The target was phosphate import ATP-binding protein PstB 1.

Target sequence: MAKRLDLTDVNIYYGSFHAVADVSLAILPRSVTAFIGPSGCGKTTVLRTLNRMHEVIPGARVEGAVLLDDQDIYAPGIDPVGVRRAIGMVFQRPNPFPAMSIRNNVVAGLKLQGVRNRKVLDDTAESSLRGANLWDEVKDRLDKPGGGLSGGQQQRLCIARAIAVQPDVLLMDEPCSSLDPISTMAIEDLISELKQQYTIVIVTHNMQQAARVSDQTAFFNLEAVGKPGRLVEIASTEKIFSNPNQKATEDYISGRFG

Starting nanobody (VHH), numbered sequentially along the chain: QVQLVESGGGMVQPGGSLRLSCAASGFTLEYYWMSWVRRAPGKGPEWVSVISHLLGKTSYADSVEGRFTISRDNAKNTLYLQMNSLKPEDTALYYCARVHFGFRLSSIDYWGQGTQVTVSS

A model of the two together, with the target as the first chain:
Amino acid sequence: MAKRLDLTDVNIYYGSFHAVADVSLAILPRSVTAFIGPSGCGKTTVLRTLNRMHEVIPGARVEGAVLLDDQDIYAPGIDPVGVRRAIGMVFQRPNPFPAMSIRNNVVAGLKLQGVRNRKVLDDTAESSLRGANLWDEVKDRLDKPGGGLSGGQQQRLCIARAIAVQPDVLLMDEPCSSLDPISTMAIEDLISELKQQYTIVIVTHNMQQAARVSDQTAFFNLEAVGKPGRLVEIASTEKIFSNPNQKATEDYISGRFG
Amino acid sequence: QVQLVESGGGMVQPGGSLRLSCAASGFTLEYYWMSWVRRAPGKGPEWVSVISHLLGKTSYADSVEGRFTISRDNAKNTLYLQMNSLKPEDTALYYCARVHFGFRLSSIDYWGQGTQVTVSS
Repeated sequence: MAKRLDLTDVNIYYGSFHAVADVSLAILPRSVTAFIGPSGCGKTTVLRTLNRMHEVIPGARVEGAVLLDDQDIYAPGIDPVGVRRAIGMVFQRPNPFPAMSIRNNVVAGLKLQGVRNRKVLDDTAESSLRGANLWDEVKDRLDKPGGGLSGGQQQRLCIARAIAVQPDVLLMDEPCSSLDPISTMAIEDLISELKQQYTIVIVTHNMQQAARVSDQTAFFNLEAVGKPGRLVEIASTEKIFSNPNQKATEDYISGRFG
Repeated sequence: QVQLVESGGGMVQPGGSLRLSCAASGFTLEYYWMSWVRRAPGKGPEWVSVISHLLGKTSYADSVEGRFTISRDNAKNTLYLQMNSLKPEDTALYYCARVHFGFRLSSIDYWGQGTQVTVSS
């Protein structure tokens, strides 16, 4: 668990459109790395290439290398389903299966893989819900629909579902943007706990959130509309928010280019 | 009833190796997160290593990574800790623990009695 990601000269295309150019960075295990930058800078595009989710878009392709520890996730013969199991995703909007029970939401991935042993499924559901800090809130209603939960509980249910298949990396695409402040604090606390078992990458427009939860911050920027997004710099979060090396980063942090 | 029995501790020189064992009974070890936890003289408990249920994914405290290896034998229902390149600061009482999730000390529901490891010149 908690594996390293290494990007080397990554370029991302949608058909003829060069969306992201020449990204090289390391994402450290047992840490939270934040991707920040203005709309269109490529931060979400880069995030989605880390588990090959971009491949759902026709014409999408990646050049360069993306290593999960020592394994290129784009090597010939690599199964994308296996990559997405190892590198999980939590989306901006909570997406539980609303008619499905809380229990079955959590173990849906295991059932699809053919796991049928009821003891195994029940133990995994409890472990995953405890790991998402949701167990005590739902332990007496595991057979109730997941759609009946609050938005914050639904997002923690989605996190429980993501960790149930025991990934090495968790990708989080604006996980709190639709949540109230109390629910946001709960997810941020959970992220801080989960980084002990997982490598976490978070995309966020909320710079205060990036400052609170991340260990490293990568700033992506776009020189002009129609040009590819690029990585401007990556450093410790403390460095990025106090004394960044690049003028563009300083301007973004101060709110000058919002 | 759930029991965890550690063995394999002892005295060893710095740079030496030991292998700890933990015999589990009363439950199927494969279905639980399992951990090694140590307590040095005068200190509180410190997690050392964890192995996940089913898939057997592992994680280590920074102080032992690269030197220690957690493993299990599901057929024998036994957990292991291979300790190499031992240092005096590894001196502690080592416990096998069953865990609800991860390496959260608050998630431990059963402890063994511990086995003493002493690293001294």

All structures and outcomes were computed rather than measured, with each effect judged by comparing predicted interfaces.

## Design 1: H100N

The mutation H100N, in CDR3, was predicted to impair binding severely relative to the starting nanobody, which remained the current lead. His100 had rested against target Arg130 while its backbone formed a hydrogen bond with target Ser127. With asparagine, the nanobody could not be placed reliably on the target. Asparagine offers the same backbone groups, so the loss of the ring's broad packing surface was the likelier cause.

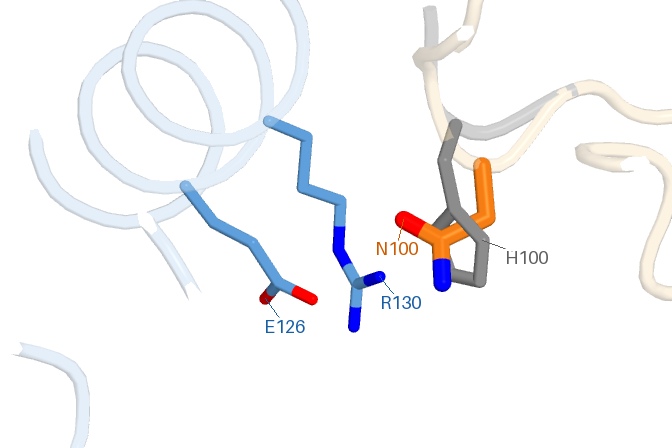
H100N overlaid on the lead's pose, with the old side chain in gray, the new one in orange, and target Glu126 and Arg130 in blue. These views use one predicted model apiece and draw its polar contacts as dashes; a bond that most other predictions lack is treated as absent in the text.

## Design 2: K57R

With K57R in CDR2, predicted affinity was far lower. Lys57 had lain against target Met1, donated a hydrogen bond to the backbone of target Gln166 and formed a salt bridge with target Asp168. Arginine preserved the positive charge, yet no dependable complex emerged. Its longer side chain and wide, flat guanidinium group may not have fitted where lysine's compact amino group did.

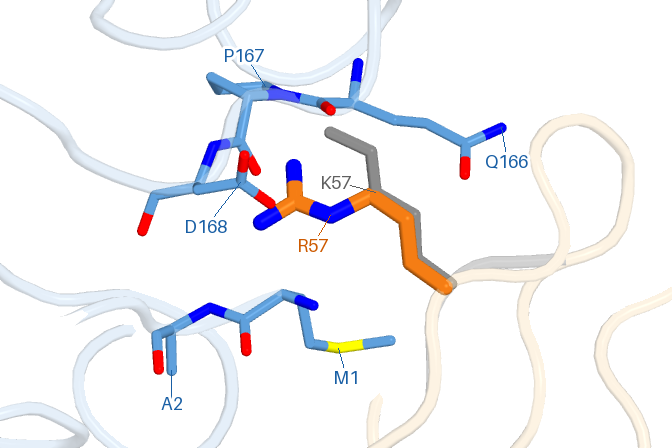
K57R superimposed on the lead's pose, with target Met1, Gln166 and Asp168.

## Design 3: K57M

The K57M variant was expected to be a much weaker binder than the current lead. Methionine resembles the flexible hydrocarbon stem of lysine and could in principle still lie against target Met1, but it can neither pair with target Asp168 nor donate a side-chain hydrogen bond to target Gln166. The binding mode became uncertain, suggesting that the stem alone was insufficient.

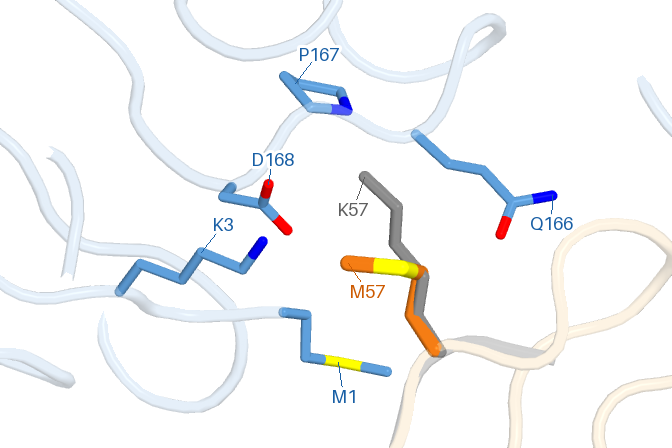
K57M placed in the lead's pose, near target Met1, Gln166 and Asp168.

## Design 4: K57Y

Introducing tyrosine through K57Y made the modelled interface deteriorate sharply. Tyrosine can donate a hydrogen bond, as lysine had to the backbone of target Gln166, but it does so from the end of a rigid ring and offers no positive charge to target Asp168. Either difference might explain why no credible bound arrangement was found.

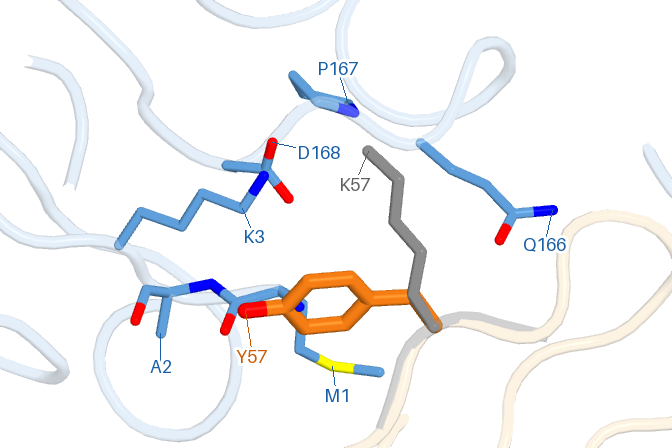
K57Y laid onto the lead's pose, among target Met1, Lys3, Gln166 and Asp168.

## Design 5: L55V and S59D

Together, the CDR2 mutations L55V and S59D were predicted to be very harmful. In the current lead, Leu55 leaned on target Gln166 and Ser59 on target Met1; the variant had no trustworthy placement. Valine shortened the reach of position 55, while aspartate brought to position 59 a charge that is costly to shield from water. Either could have been responsible, and this design did not separate them.

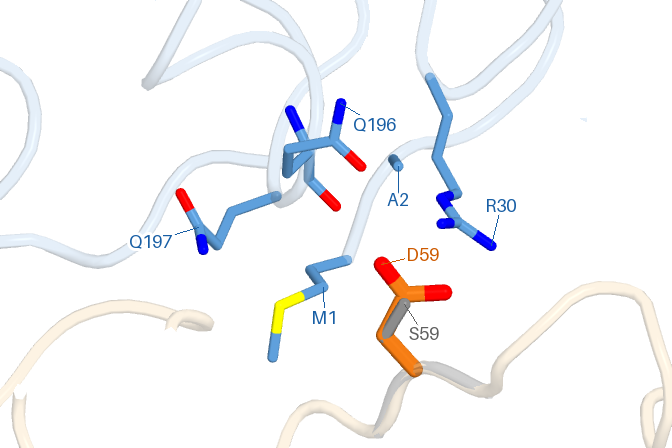
S59D overlaid on the lead's pose, with target Met1, Arg30, Gln196 and Gln197.

## Design 6: H100Y

For H100Y, predicted affinity was much lower than that of the current lead. Tyrosine retained an aromatic ring where histidine had met target Arg130, but the complex was no longer well defined. Since both the smaller asparagine and the larger tyrosine fared poorly, the site appeared to depend on histidine's particular size and arrangement of polar atoms.

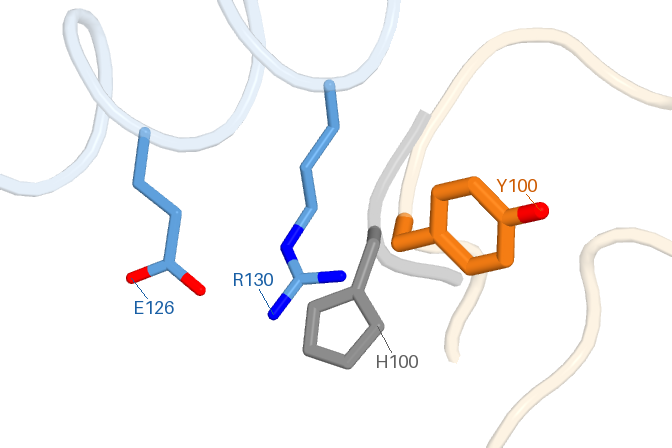
H100Y beside target Glu126 and Arg130.

## Design 7: Y32F

The CDR1 mutation Y32F was predicted to be harmless but brought no clear gain, and it was not carried forward. Tyr32 had only grazed target Lys119 and Asp123, and Phe32 kept a faint contact with Asp123. At this peripheral position, the hydroxyl group seemed to contribute little.

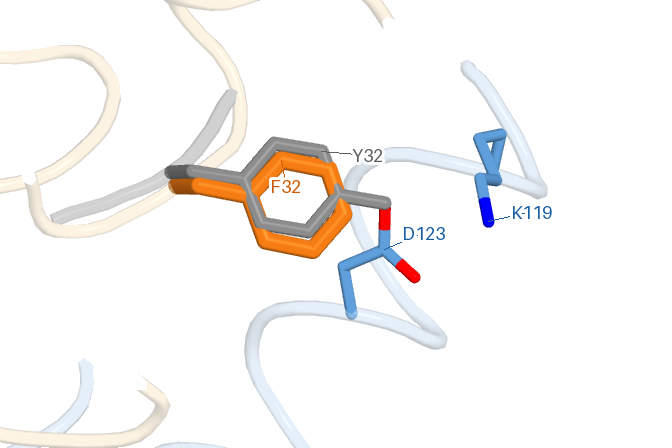
Y32F with target Lys119 and Asp123.

## Design 8: L55G

Removing a CDR2 side chain with L55G was predicted to impair binding greatly. Glycine had nothing to replace leucine's packing against target Gln166, and the nanobody's position became doubtful. Even a polar residue such as glutamine presents methylene groups for a nonpolar neighbour to cover. Losing that cover, or making the loop more flexible, could account for the result.

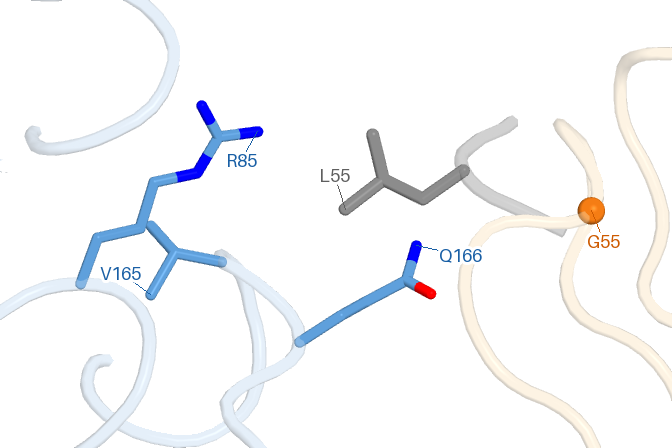
L55G set into the lead's pose, with target Arg85, Val165 and Gln166.

## Design 9: R104H

A nanobody carrying R104H in CDR3 was expected to be a far weaker binder. Arg104 had hydrogen-bonded to the backbone of target Arg130 and Gly131, packing against the latter. It had also formed a hydrogen bond with target Asn133 and a salt bridge with target Glu193. Histidine, shorter and mostly uncharged at neutral pH, probably could not span this network, and the variant gave no reliable complex.

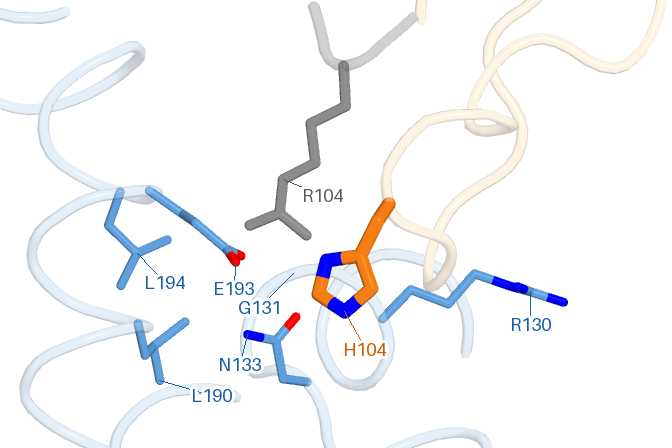
R104H superimposed on the lead's pose, with target Arg130, Gly131, Asn133 and Glu193.

## Design 10: V50W

With V50W, at the start of CDR2, the modelled interface deteriorated drastically. Val50 had made only glancing contact with target Met1, but light contact need not mean spare room. The bulky indole may have crowded the target or neighbouring nanobody residues, although the resulting structure was too uncertain to show this.

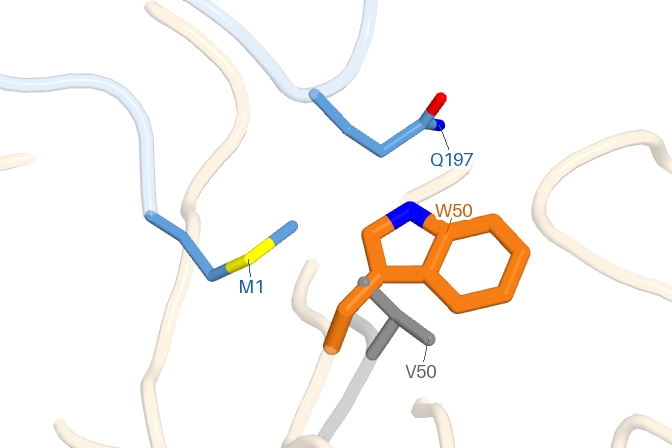
V50W near target Met1 and Gln197.

## Design 11: K57S

The mutation K57S was predicted to be highly harmful. Serine is uncharged and was presumably too short to reproduce lysine's contacts with target Met1, Gln166 and Asp168. Like arginine, methionine and tyrosine, it left the binding mode unresolved. The series suggested that position 57 needed charge, reach and a compact tip all at once.

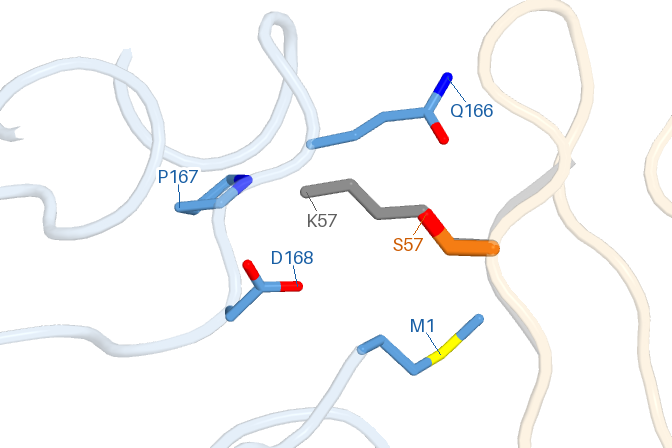
K57S laid onto the lead's pose, beside target Met1, Gln166 and Asp168.

## Design 12: H53S and L54V

When H53S and L54V were combined in CDR2, predicted affinity was lower, and the starting nanobody stayed the current lead. Ser53 kept the backbone hydrogen bond to target Gln166 but lost histidine's side-chain hydrogen bond to it, along with the packing against target Thr124 and Gln166. Val54 still touched target Val120, as leucine had. Elsewhere, nanobody Phe101 gained contact with target Gln197, while nanobody Lys57 lost contact with target Met1. The losses at position 53 offered a plausible explanation, though neither mutation was tested alone.

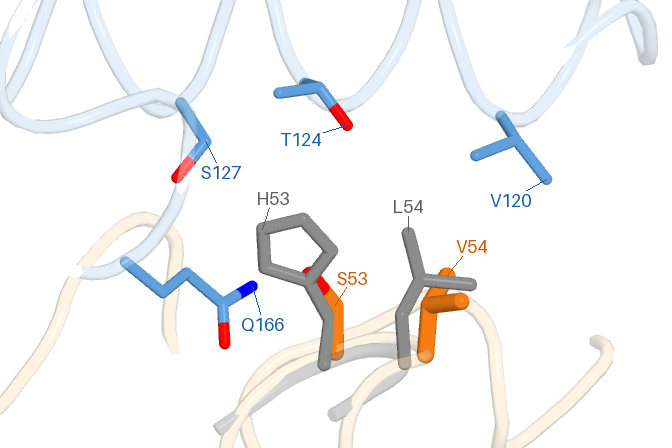
H53S and L54V with target Val120, Thr124, Ser127 and Gln166.

## Design 13: S59F

The S59F design was expected to be a much weaker binder than the current lead. The small Ser59 had sat against target Met1, and with phenylalanine no convincing bound arrangement remained. A shortage of space was a reasonable inference. It was also compatible with the earlier aspartate design, although L55V clouded that comparison.

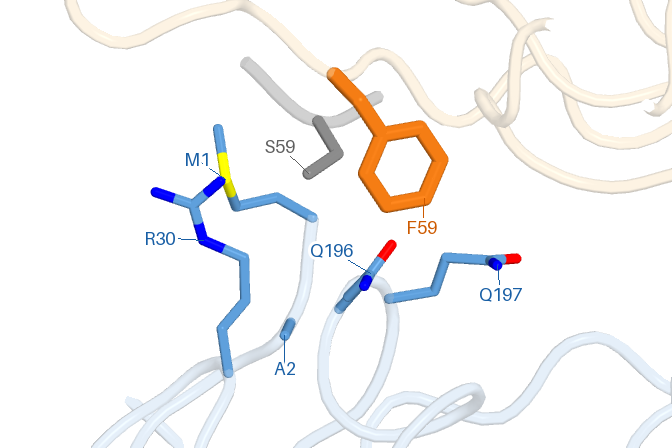
S59F among target Met1, Arg30, Gln196 and Gln197.

## Design 14: H53M

The single mutation H53M was predicted to improve binding, and this design became the current lead. Met53 preserved the backbone hydrogen bond to target Gln166 and the packing against target Thr124. It gave up histidine's side-chain contacts with Gln166 and reached target Asp123 instead.

The side-chain hydrogen bond was therefore dispensable in the model. A long, flexible, nonpolar residue may have followed the surface of the target helix better than a ring, while costing less to remove from water. This reading also fitted the serine design, in which position 53 had lost its packing against that helix.

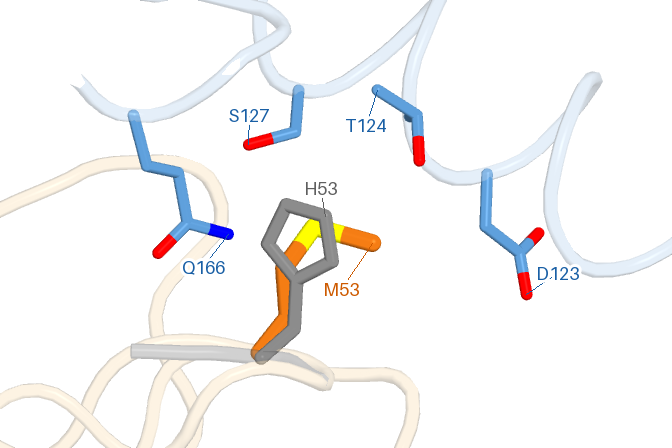
H53M alongside target Asp123, Thr124, Ser127 and Gln166.

## Design 15: F103G

When F103G was added in CDR3, the modelled interface improved, giving a new current lead with both H53M and F103G. The ring of Phe103 had lain against target Gln196 and Gln197. Gly103 exchanged that packing for a backbone hydrogen bond to Gln197. Glycine's small size and conformational freedom probably let the main chain approach this polar end of a target helix, where an aromatic ring had been a less suitable partner.

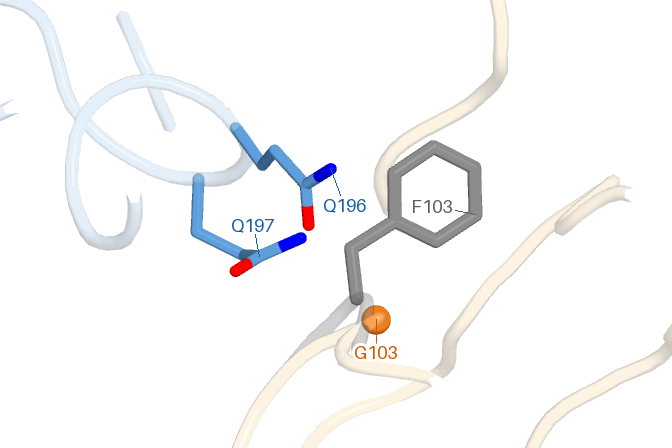
F103G next to target Gln196 and Gln197.

## Design 16: L55Q

Made on the current lead, L55Q was predicted to impair binding severely and was not kept. Glutamine could in principle hydrogen-bond to target Gln166, against which leucine had packed, but the variant could not be positioned with any certainty. Taken with glycine and, less directly, valine, the result suggested that position 55 needed both leucine's reach and its nonpolar character.

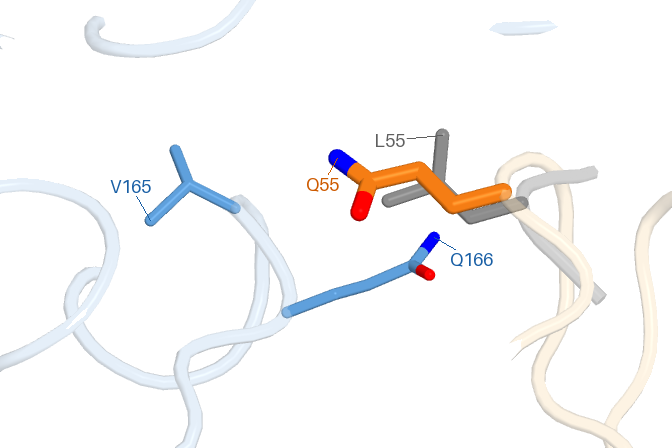
L55Q with target Val165 and Gln166.

## Design 17: L54I and S107L

The design combining L54I in CDR2 with S107L in CDR3 was expected to be a stronger binder than the current lead, and both mutations were kept. Ile54 maintained leucine's hydrophobic contact with target Val120. Ser107 had had no persistent partner on the target, whereas Leu107 brushed target Arg130. Nanobody Phe101 also gained packing against target Ser127. A subtle reseating of the loops was possible, but these small contact changes did not clearly explain the gain, and neither mutation could be credited individually.

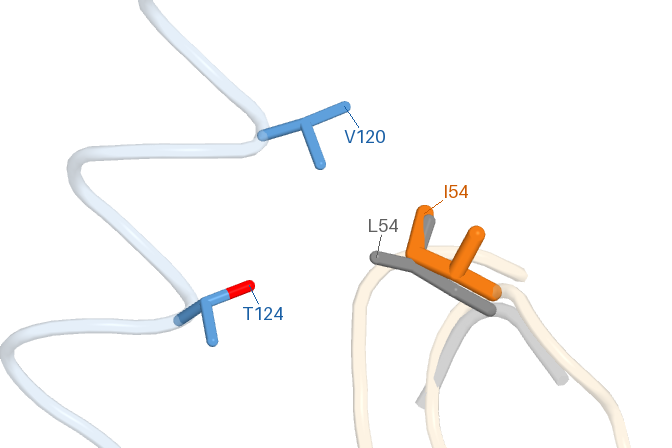
L54I beside target Val120 and Thr124.

## What the predictions favored

The best design overall carried H53M, L54I, F103G and S107L. Its interface was modelled with confidence, and its predicted affinity was far higher than that of the starting nanobody.

Final sequence: QVQLVESGGGMVQPGGSLRLSCAASGFTLEYYWMSWVRRAPGKGPEWVSVISMILGKTSYADSVEGRFTISRDNAKNTLYLQMNSLKPEDTALYYCARVHFGGRLSLIDYWGQGTQVTVSS

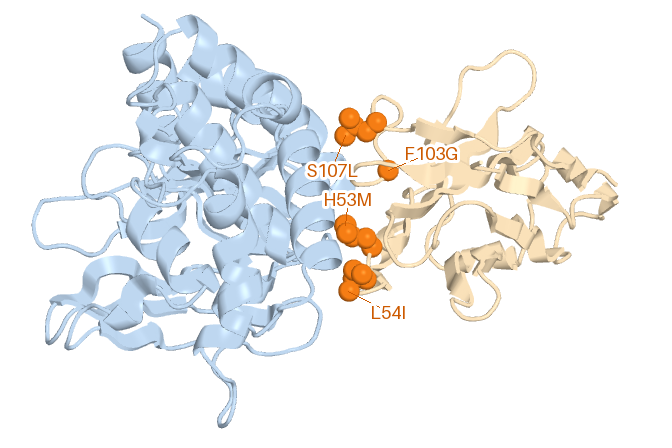
The final complex, with the target in pale blue, the nanobody in pale orange and the side chains that differ from the start as orange spheres.

The predictions favored precisely placed positive charges: lysine at nanobody position 57 for target Asp168 and the Gln166 backbone, and arginine at 104 for target Glu193, Asn133 and the Gly131 backbone. They also favored histidine at 100 against target Arg130, leucine at 55 against target Gln166, and the modest bulk of Val50 and Ser59.

Other contacts in the final model were never tested by mutation. Nanobody Phe101 occupied a largely hydrophobic patch that included target Ile163, Leu194 and Tyr198. Nanobody Trp33 and Ser52 hydrogen-bonded to target Ser127 and Gln166, respectively, and framework Asp62 and Glu65 formed salt bridges with target Arg30.

The predicted gains came from a flexible nonpolar side chain at 53 along target Asp123 and Thr124, from glycine at 103 presenting its backbone to target Gln196 and Gln197, and from Ile54 and Leu107 as a pair. The models argued against large aromatic residues at 50 and 59, shorter or polar residues at 55, and every replacement tried at 57, 100 and 104, even one as conservative as arginine for lysine.